Scientist: The target is an anti-sigma factor antagonist from Streptosporangium: MSAAVLVTAVSDNPLEDNPLEQEKVSLLALVGELDYTNAERLQHDLQEAIGPEVCNLVIDLTDLSFCDSTGIQVFLTIRKITQDRGGSIALTNLQPRLEKLFHLTGLAPAFGIQPTVIDALKVFRARQSSS

The starting nanobody, numbered sequentially rather than by an antibody scheme, is: QVQLVESGGGLVQPGGSLRLSCAASLFSIIMRSMTWVRQAPGKGPEWIADIYGRMTTYRDDSTKGRFTISRDNAKNTLYLQMTSLKPEDTALYYCTARHMTRRGEPVQQNYRGPGTQVTVSS

Predicted starting complex, target first:
């Protein structure tokens, strides 16, 4: 298939009934393969997708079939953006090879790994309720 | 890996009701455009309705007002509530899931289930 990576966004937070609260969490999906040939473009697309006001980010990786060290650097850059805004990132639905890579490199704790998008959203909702 | 499994079909009398389910595994339906499609023997596919984000779209005038699409994100399940069933609703019903771009364009990766048979007959 293509080496291109596709960013999709869902405008609504499905755990919240109030649409205005959804402006604080961005839901994105990556599709395809992430490597040095598309990493810079993906980083740009991700930054455009989250915009200037989003603090928290959930990324669905179900359909990300390949990711190398260059791809991990993209995730680190995006994580820093969310962290600089006082929020955090959650990666979800990692395919086994990528999940192993995050664990072997010691990066898994930095990325709020959750099994599913719903699990990640529950974490962010719990934080909002307790603050 | 990724699977969609439909259930809830069966034999029902005209005027009856059924609720179809489409359970997804290994991906989150909230990140997808989810669609109900039906196909009767010897006919082409007929798109009934889809749900993406909070938006629902009904594409089939013959079922509009009688069929309602919905989902339960916690159970990762899509539903089709069917009422006032007619013999012409007899078909194999299946669900599909696909990514949409930020501009609302479908992506080639498209998941489909094997379907559940609905038969409306006296």
């Amino acid at each position: 298939m293509s080496a291109a990576v596709l960013v999709t966004a869902v405008s609504d937070n499905p755990l919240e009934d109030n649409p205005l609260e959804q402006e604080k969490v961005s839901l994105l999906a990556l599709v395809g393969e992430l490597d040095y040939t598309n990493a810079e473009r993906l980083q740009h697309d991700l930054q455009e997708a989250i915009g200037p006001e989003v603090c928290n980010l959930v990324i669905d990786l179900t359909d990300l079939s390949f990711c190398d060290s260059t791809g991990i650097q993209v995730f680190l850059t995006i994580r820093k953006i969310t962290q600089d805004r006082g929020g955090s990132i959650a990666l979800t639905n990692l395919q086994p090879r990528l999940e192993k890579l995050f664990h072997l490199t010691g990066l898994a704790p930095a990325f709020g790994i959750q099994p599913t998008v719903i699990d990640a959203l529950k974490v962010f909702r719990a934080r909002q309720s307790s603050s | 890996q990724v699977q969609l499994v439909e259930s809830g079909g069966g034999l029902v009398q005209p005027g009856g009701s059924l609720r179809l389910s489409c359970a997804a595994s290994l991906f989150s339906i909230i990140m997808r455009s989810m669609t109900w499609v039906r196909q009767a023997p010897g006919k082409g596919p007929e798109w009934i309705a889809d749900i993406y984000g909070r938006m629902t779209t009904y594409r089939d005038d013959s079922t509009k007002g009688r069929f309602t699409i919905s989902r339960d994100n916690a159970k990762n399940t899509l539903y089709l509530q069917m009422t006032s069933l007619k013999p012409e609703d007899t078909a194999l019903y299946y669900c599909t899931a696909r990514h949409m771009t930020r501009r609302g364009e479908p992506v080639q990766q498209n998941y489909r289930g094997p379907g559940t048979q609905v038969t409306v007959s006296s």

Colleague: Every structure here, and every gain, loss or neutral effect, is a computational estimate rather than a measurement.

Scientist: If arginine 54 to histidine and valine 107 to tyrosine go into the binder, is the complex more or less stable?

Colleague: Less stable, by prediction. In CDR2, Arg54 forms a salt bridge with target Asp12 and a hydrogen bond to the backbone of target Glu16. In CDR3, Val107 rests on target Leu6. A shorter, mostly neutral histidine would probably give up that bridge, but the variant cannot be placed reliably. The start remains the parent sequence.

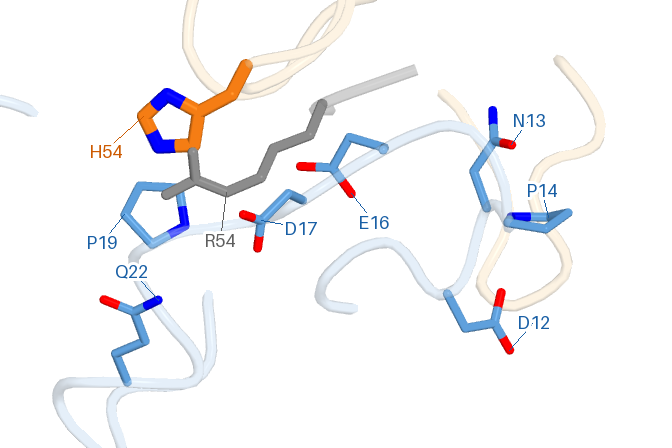
Arginine 54 to histidine, with the old side chain gray, the new one orange and target residues, including Asp12 and Glu16, blue. These views use one predicted model apiece and draw its polar contacts as dashes; the text goes by what most predictions agree on, which may be fewer bonds.

Scientist: Consider methionine 31 to leucine with glutamine 109 to proline. Do they raise, lower or preserve binding?

Colleague: They raise predicted binding greatly, and both enter the parent sequence. In CDR1, Leu31 keeps only part of methionine's footprint, target Leu27 and Leu28. In CDR3, Pro109 lies against target Asp63, as glutamine does. Binder Arg54 also gains a salt bridge with target Glu16. Leucine may fit the hydrophobic patch with less flexibility, and proline may stiffen its loop, but their contributions cannot be separated.

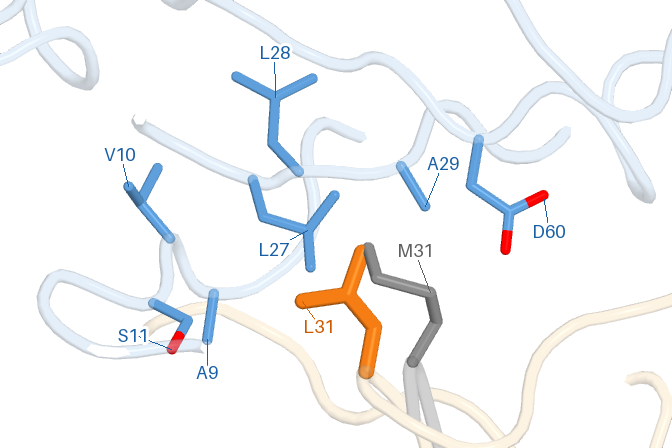
Methionine 31 to leucine, beside target Leu27, Leu28 and Ala29.

Scientist: Does leucine 31 to isoleucine with arginine 32 to tyrosine improve binding, or is it a liability?

Colleague: It's a large predicted liability, with no dependable model of the complex. Tyrosine cannot reproduce Arg32's salt bridges to target Asp60 and Asp63, and isoleucine changes the shape presented to target Leu27 and Leu28. Either could matter.

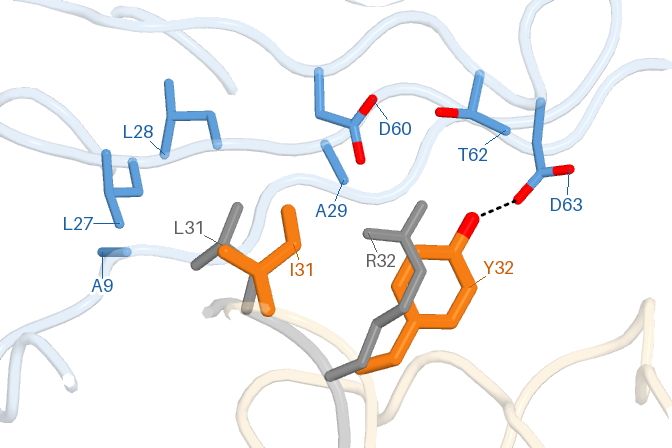
Leucine 31 to isoleucine and arginine 32 to tyrosine, with target Leu27, Leu28, Asp60 and Asp63.

Scientist: Do serine 28 to valine and tyrosine 111 to histidine make a better or a worse binder?

Colleague: A far worse one, as modelled. In the parent sequence, CDR1's Ser28 sits against target Val117, while CDR3's Tyr111 leans on target Asp63 and hydrogen-bonds to it. Histidine may be too short for that bond, or valine too bulky, though the variant's placement is uncertain.

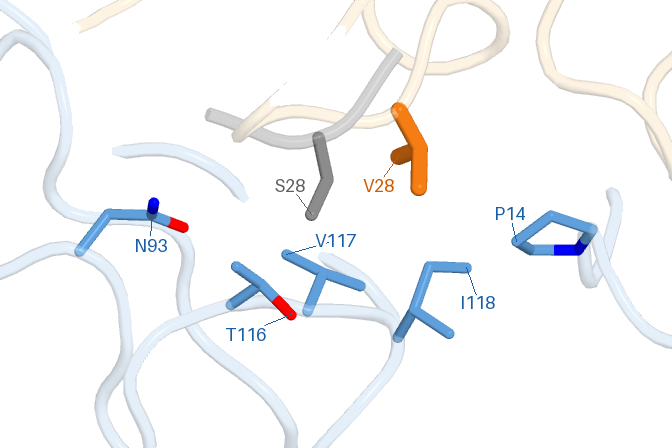
Serine 28 to valine, near target Thr116, Val117 and Ile118.

Scientist: What happens to binding with leucine 31 to isoleucine and threonine 101 to methionine?

Colleague: It is predicted to get much weaker, and no clear binding arrangement emerges. Thr101 in CDR3 only grazes target Ala9, whereas Leu31 sits on the target's leucine pair. Both Ile31 variants fare badly, hinting that branching next to the backbone fits poorly here, but neither tests it alone.

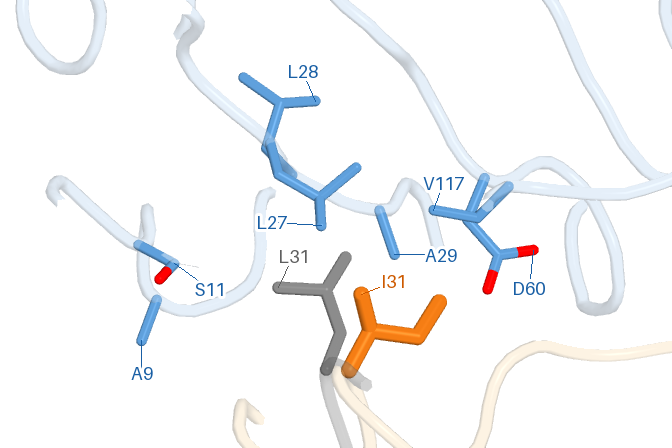
Leucine 31 to isoleucine, laid onto the parent sequence's pose beside target Ala9, Leu27 and Leu28.

Scientist: If glutamine 108 to glycine goes in, is the complex more or less stable?

Colleague: More stable, by prediction, so Gly108 joins the parent sequence. Either residue at this CDR3 position merely brushes target Val31, so contacts don't explain the gain. Glycine might let the backbone turn more comfortably before binder Pro109.

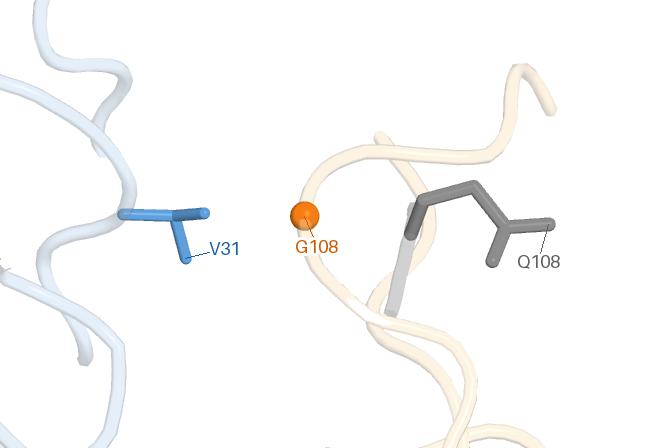
Glutamine 108 to glycine, near target Val31.

Scientist: Consider leucine 26 to glycine with glutamate 105 to leucine. Does binding rise, fall or hold?

Colleague: Computed binding falls. Leu26 in CDR1 makes a backbone hydrogen bond to target Asn93, while glycine only skims target Thr62 and Asn93. That bond needs no side chain, so extra loop flexibility may be what undoes it. Position 105 in CDR3 has no lasting target contact either way, though an indirect effect is possible.

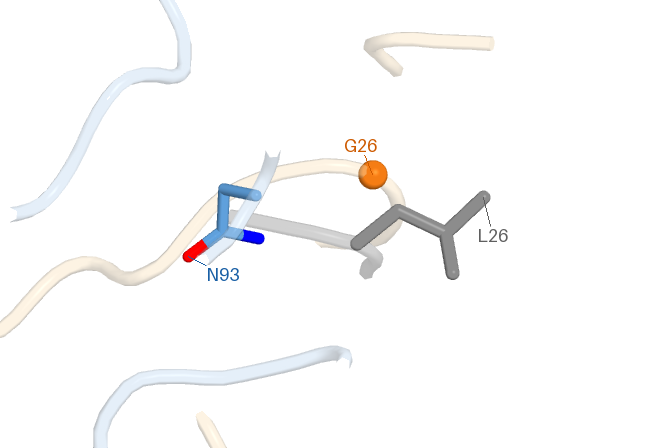
Leucine 26 to glycine, beside target Asn93.

Scientist: Is arginine 32 to histidine with tyrosine 52 to tryptophan an improvement or a liability?

Colleague: A large liability, as predicted. His32 loses both salt bridges and scarcely reaches target Asp63. In CDR2, Tyr52 rests on target Val10, but the larger tryptophan finds no stable contact. New contacts from binder Leu31 to target Asp60 and binder Arg102 to target Thr8 apparently cannot compensate.

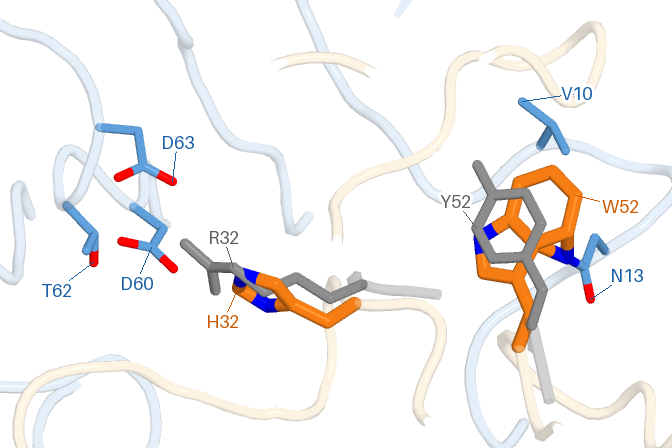
Arginine 32 to histidine and tyrosine 52 to tryptophan, with target Val10, Asp60 and Asp63.

Scientist: Does phenylalanine 27 to histidine make the binder better or worse?

Colleague: Worse, in the prediction. Phe27 in CDR1 lies against target Thr62, which histidine hardly meets. This substitution comes alone, suggesting that the larger, less polar ring covers that surface better.

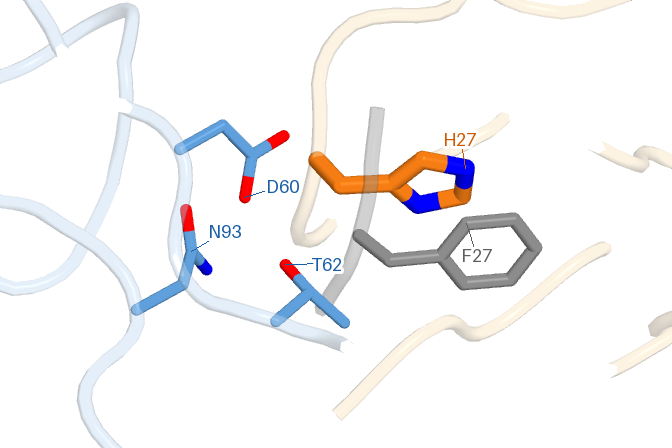
Phenylalanine 27 to histidine, near target Asp60, Thr62 and Asn93.

Scientist: What happens if we go with histidine 99 to arginine and valine 107 to tryptophan?

Colleague: Expected binding gets much weaker. These CDR3 residues cover valines on the target's strands: His99 meets target Val7 and Val31, and Val107 meets target Val5 and Val31. Added charge and bulk may suit that nonpolar surface poorly, but there is no trustworthy structure to confirm it.

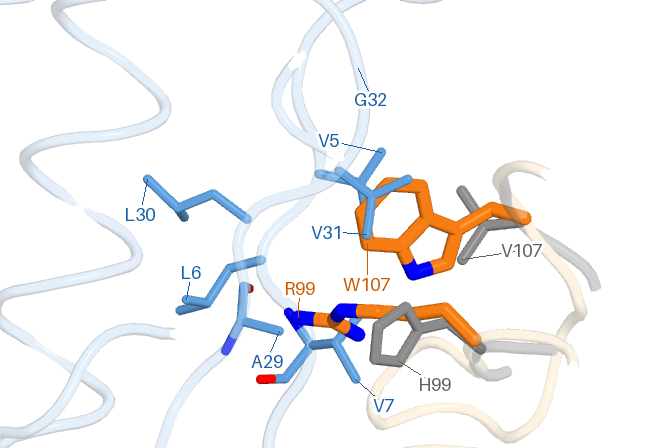
Histidine 99 to arginine and valine 107 to tryptophan, laid onto the parent sequence's pose near target Val5, Val7 and Val31.

Scientist: With arginine 32 to tyrosine and tyrosine 52 to valine, is the complex more or less stable?

Colleague: Less stable, as computed. Val52 still covers target Val10, but Tyr32 offers a hydrogen bond to target Asp63 in place of the salt bridges. Losing the positive charge is a plausible cause, despite new hydrogen bonds from binder Ser28 to the backbone of target Val117 and from binder Arg102 to target Thr8.

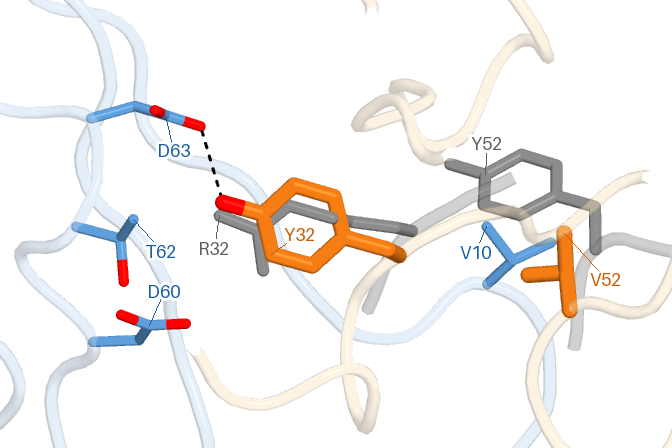
Arginine 32 to tyrosine and tyrosine 52 to valine, with target Val10, Asp60 and Asp63.

Scientist: Consider histidine 99 to asparagine. Does it raise, lower or preserve binding?

Colleague: It roughly preserves predicted binding, and the parent sequence stays. Asn99 keeps target Val31, exchanges target Val7 for Thr8 and hydrogen-bonds to target Asp63, while binder Phe27 loses its packing against target Thr62. The gains and losses may cancel.

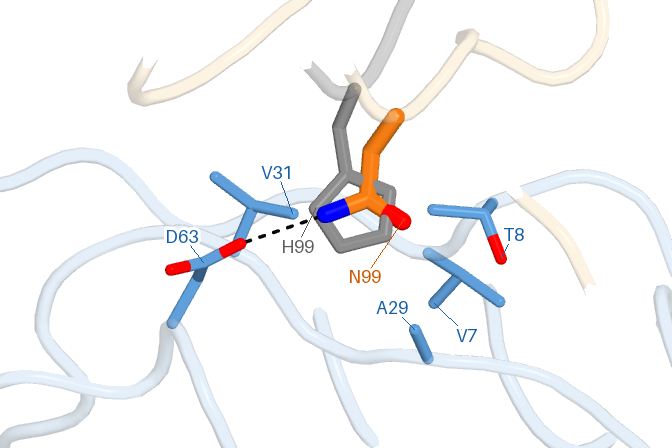
Histidine 99 to asparagine, among target Val7, Thr8, Val31 and Asp63.

Scientist: Do arginine 54 to leucine and proline 109 to histidine help binding or hinder it?

Colleague: They hinder it greatly in the model. Arg54 now only grazes target Asn13 and Glu16, and leucine settles against that glutamate, but His109 loses most of proline's contact with target Asp63. The binder shifts, with its Asn73 bonding to target Glu16 and its Tyr111 meeting target Thr62. New contacts can therefore accompany a poorer fit overall.

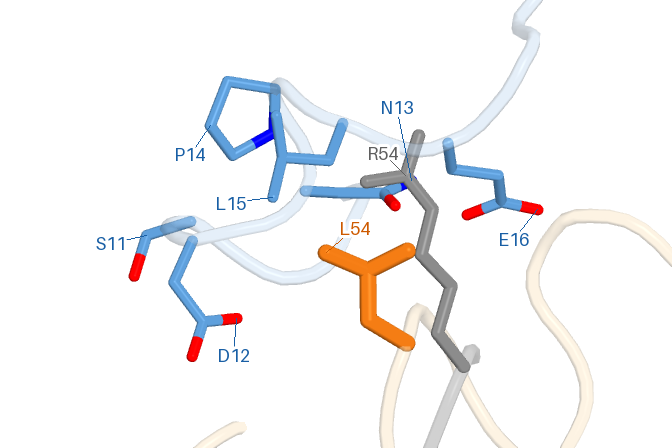
Arginine 54 to leucine, beside target Asn13, Pro14 and Glu16.

Scientist: Do isoleucine 30 to tryptophan and methionine 100 to leucine give a better or a worse binder?

Colleague: Neither; it is predicted to stay comparable, and the pair is not kept. In CDR1, Ile30 touches target Leu27, while tryptophan also reaches target Asn18, Val117, Ile118 and Leu121. Position 100 in CDR3 skims target Val7 either way. The contacts don't explain why the wider footprint brings no net gain.

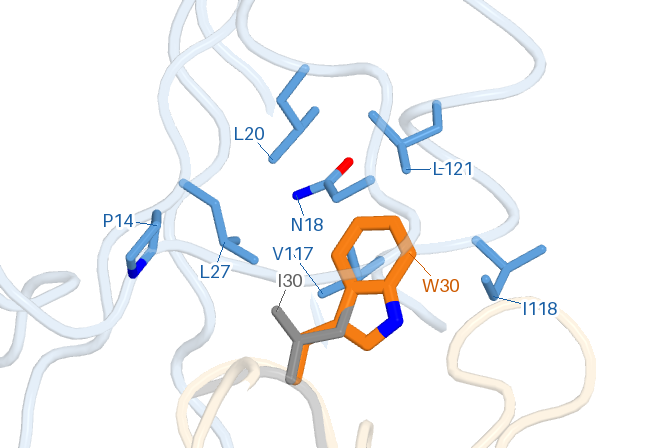
Isoleucine 30 to tryptophan, with target Asn18, Leu27, Val117, Ile118 and Leu121.

Scientist: What happens to binding with methionine 55 to arginine and methionine 100 to arginine?

Colleague: It is predicted to improve, and both enter the parent sequence. Position 55 in CDR2 goes from no steady contact to brushing target Asn13, and position 100 still only skims target Val7. Binder Arg32 even loses its bridge to target Asp60. Direct contacts don't account for the gain, although added positive charge may complement this acidic target from a distance.

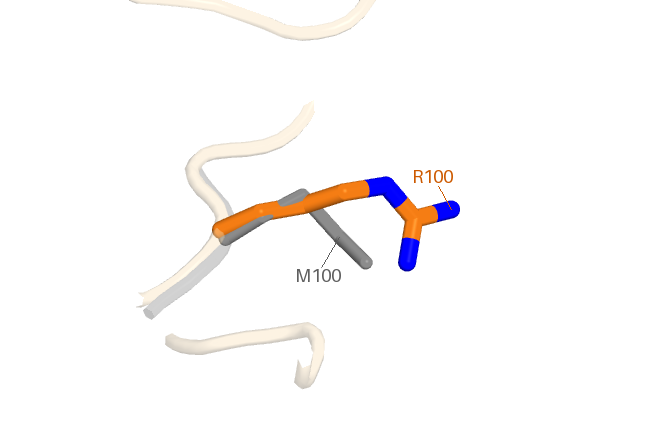
Methionine 100 to arginine, with no target residue close enough to be drawn.

Scientist: If histidine 99 to leucine goes in, is the complex more or less stable?

Colleague: Less stable, by prediction. Leucine keeps target Val7 but trades target Val31 for Ala29. Binder Ile30 moves from target Leu27 to Val117, and binder Arg32 regains its bridge to target Asp60. Since asparagine is tolerated, position 99 may prefer a modest polar side chain that stays on target Val31.

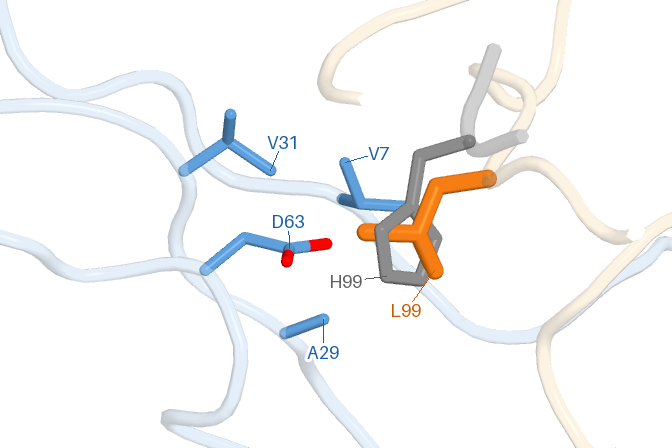
Histidine 99 to leucine, near target Val7, Ala29 and Val31.

Scientist: Consider leucine 31 to lysine with arginine 54 to tyrosine. Does binding rise, fall or hold?

Colleague: Modelled binding falls steeply, and the variant has no convincing placement. In the parent sequence, Leu31 nestles among target Ala9, Leu27, Leu28 and Ala29, where burying lysine's charge would probably be costly. Arg54 lies along target Pro14 and Glu16, with a backbone hydrogen bond to target Asn13, and tyrosine removes its charge beside that acidic loop.

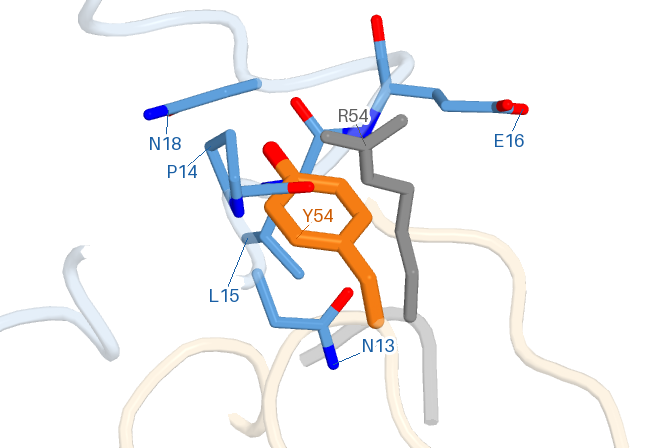
Arginine 54 to tyrosine, laid onto the parent sequence's pose beside target Asn13, Pro14 and Glu16.

Scientist: Does arginine 54 to glutamate with tyrosine 111 to methionine improve binding, or is it a liability?

Colleague: It's a large predicted liability. Glu54 loses steady contact with the target's acidic loop, plausibly through repulsion. Met111 lacks the hydroxyl for bonding to target Asp63 and only grazes it and target Thr62. The whole binder shifts, and neither substitution can be blamed alone.

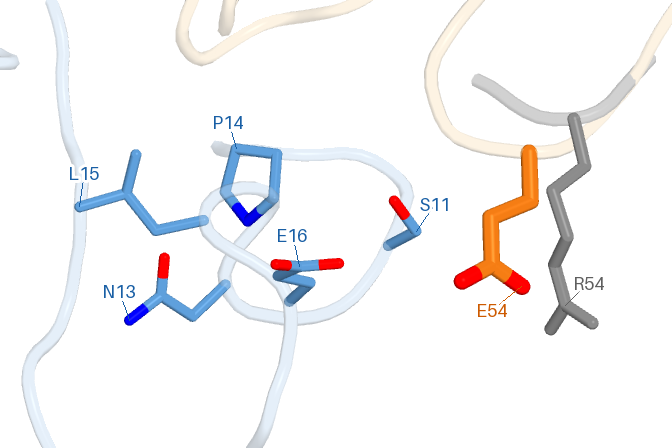
Arginine 54 to glutamate, near target Asn13, Pro14 and Glu16.

Scientist: Which variant ranks highest overall?

Colleague: The one combining methionine 31 to leucine, glutamine 109 to proline, glutamine 108 to glycine, methionine 55 to arginine and methionine 100 to arginine. It is predicted to bind far better than the start, with a confidently modelled interface.

Its sequence is: QVQLVESGGGLVQPGGSLRLSCAASLFSIILRSMTWVRQAPGKGPEWIADIYGRRTTYRDDSTKGRFTISRDNAKNTLYLQMTSLKPEDTALYYCTARHRTRRGEPVGPNYRGPGTQVTVSS

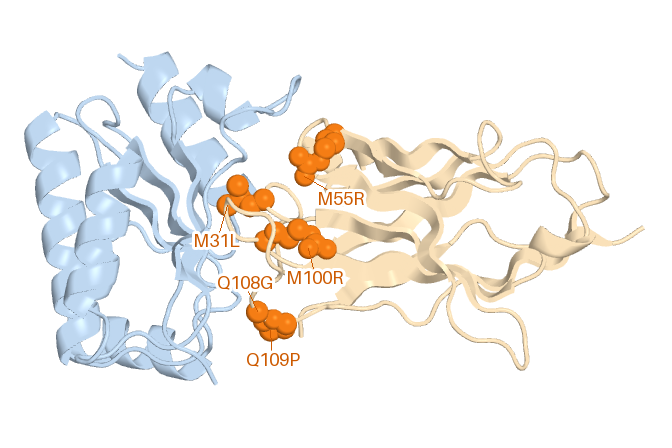
The final complex, with the target pale blue, the binder pale orange and side chains that differ from the start as orange spheres.

Scientist: What does this target want from a binder?

Colleague: The predictions favor close-fitting side chains over the target's nonpolar strands: binder Leu31 on target Leu27 to Ala29, and binder Val107 and His99 around target Val31, with asparagine an alternative at 99. Nearby, binder Phe27 covers target Thr62 and binder Tyr52 covers target Val10.

Target Asp63 is the polar focus, taking a salt bridge from binder Arg32, a hydrogen bond from binder Tyr111 and packing from binder Pro109. The predictions also favor glycine at binder position 108, arginine at 54 beside the acidic loop, and the arginine pair at 55 and 100.

They disfavor histidine at binder position 27 and leucine at 99. With less certainty, because the substitutions come in pairs, they argue against isoleucine or lysine at 31, large rings at 107, and replacing Arg32, Arg54 or Tyr111.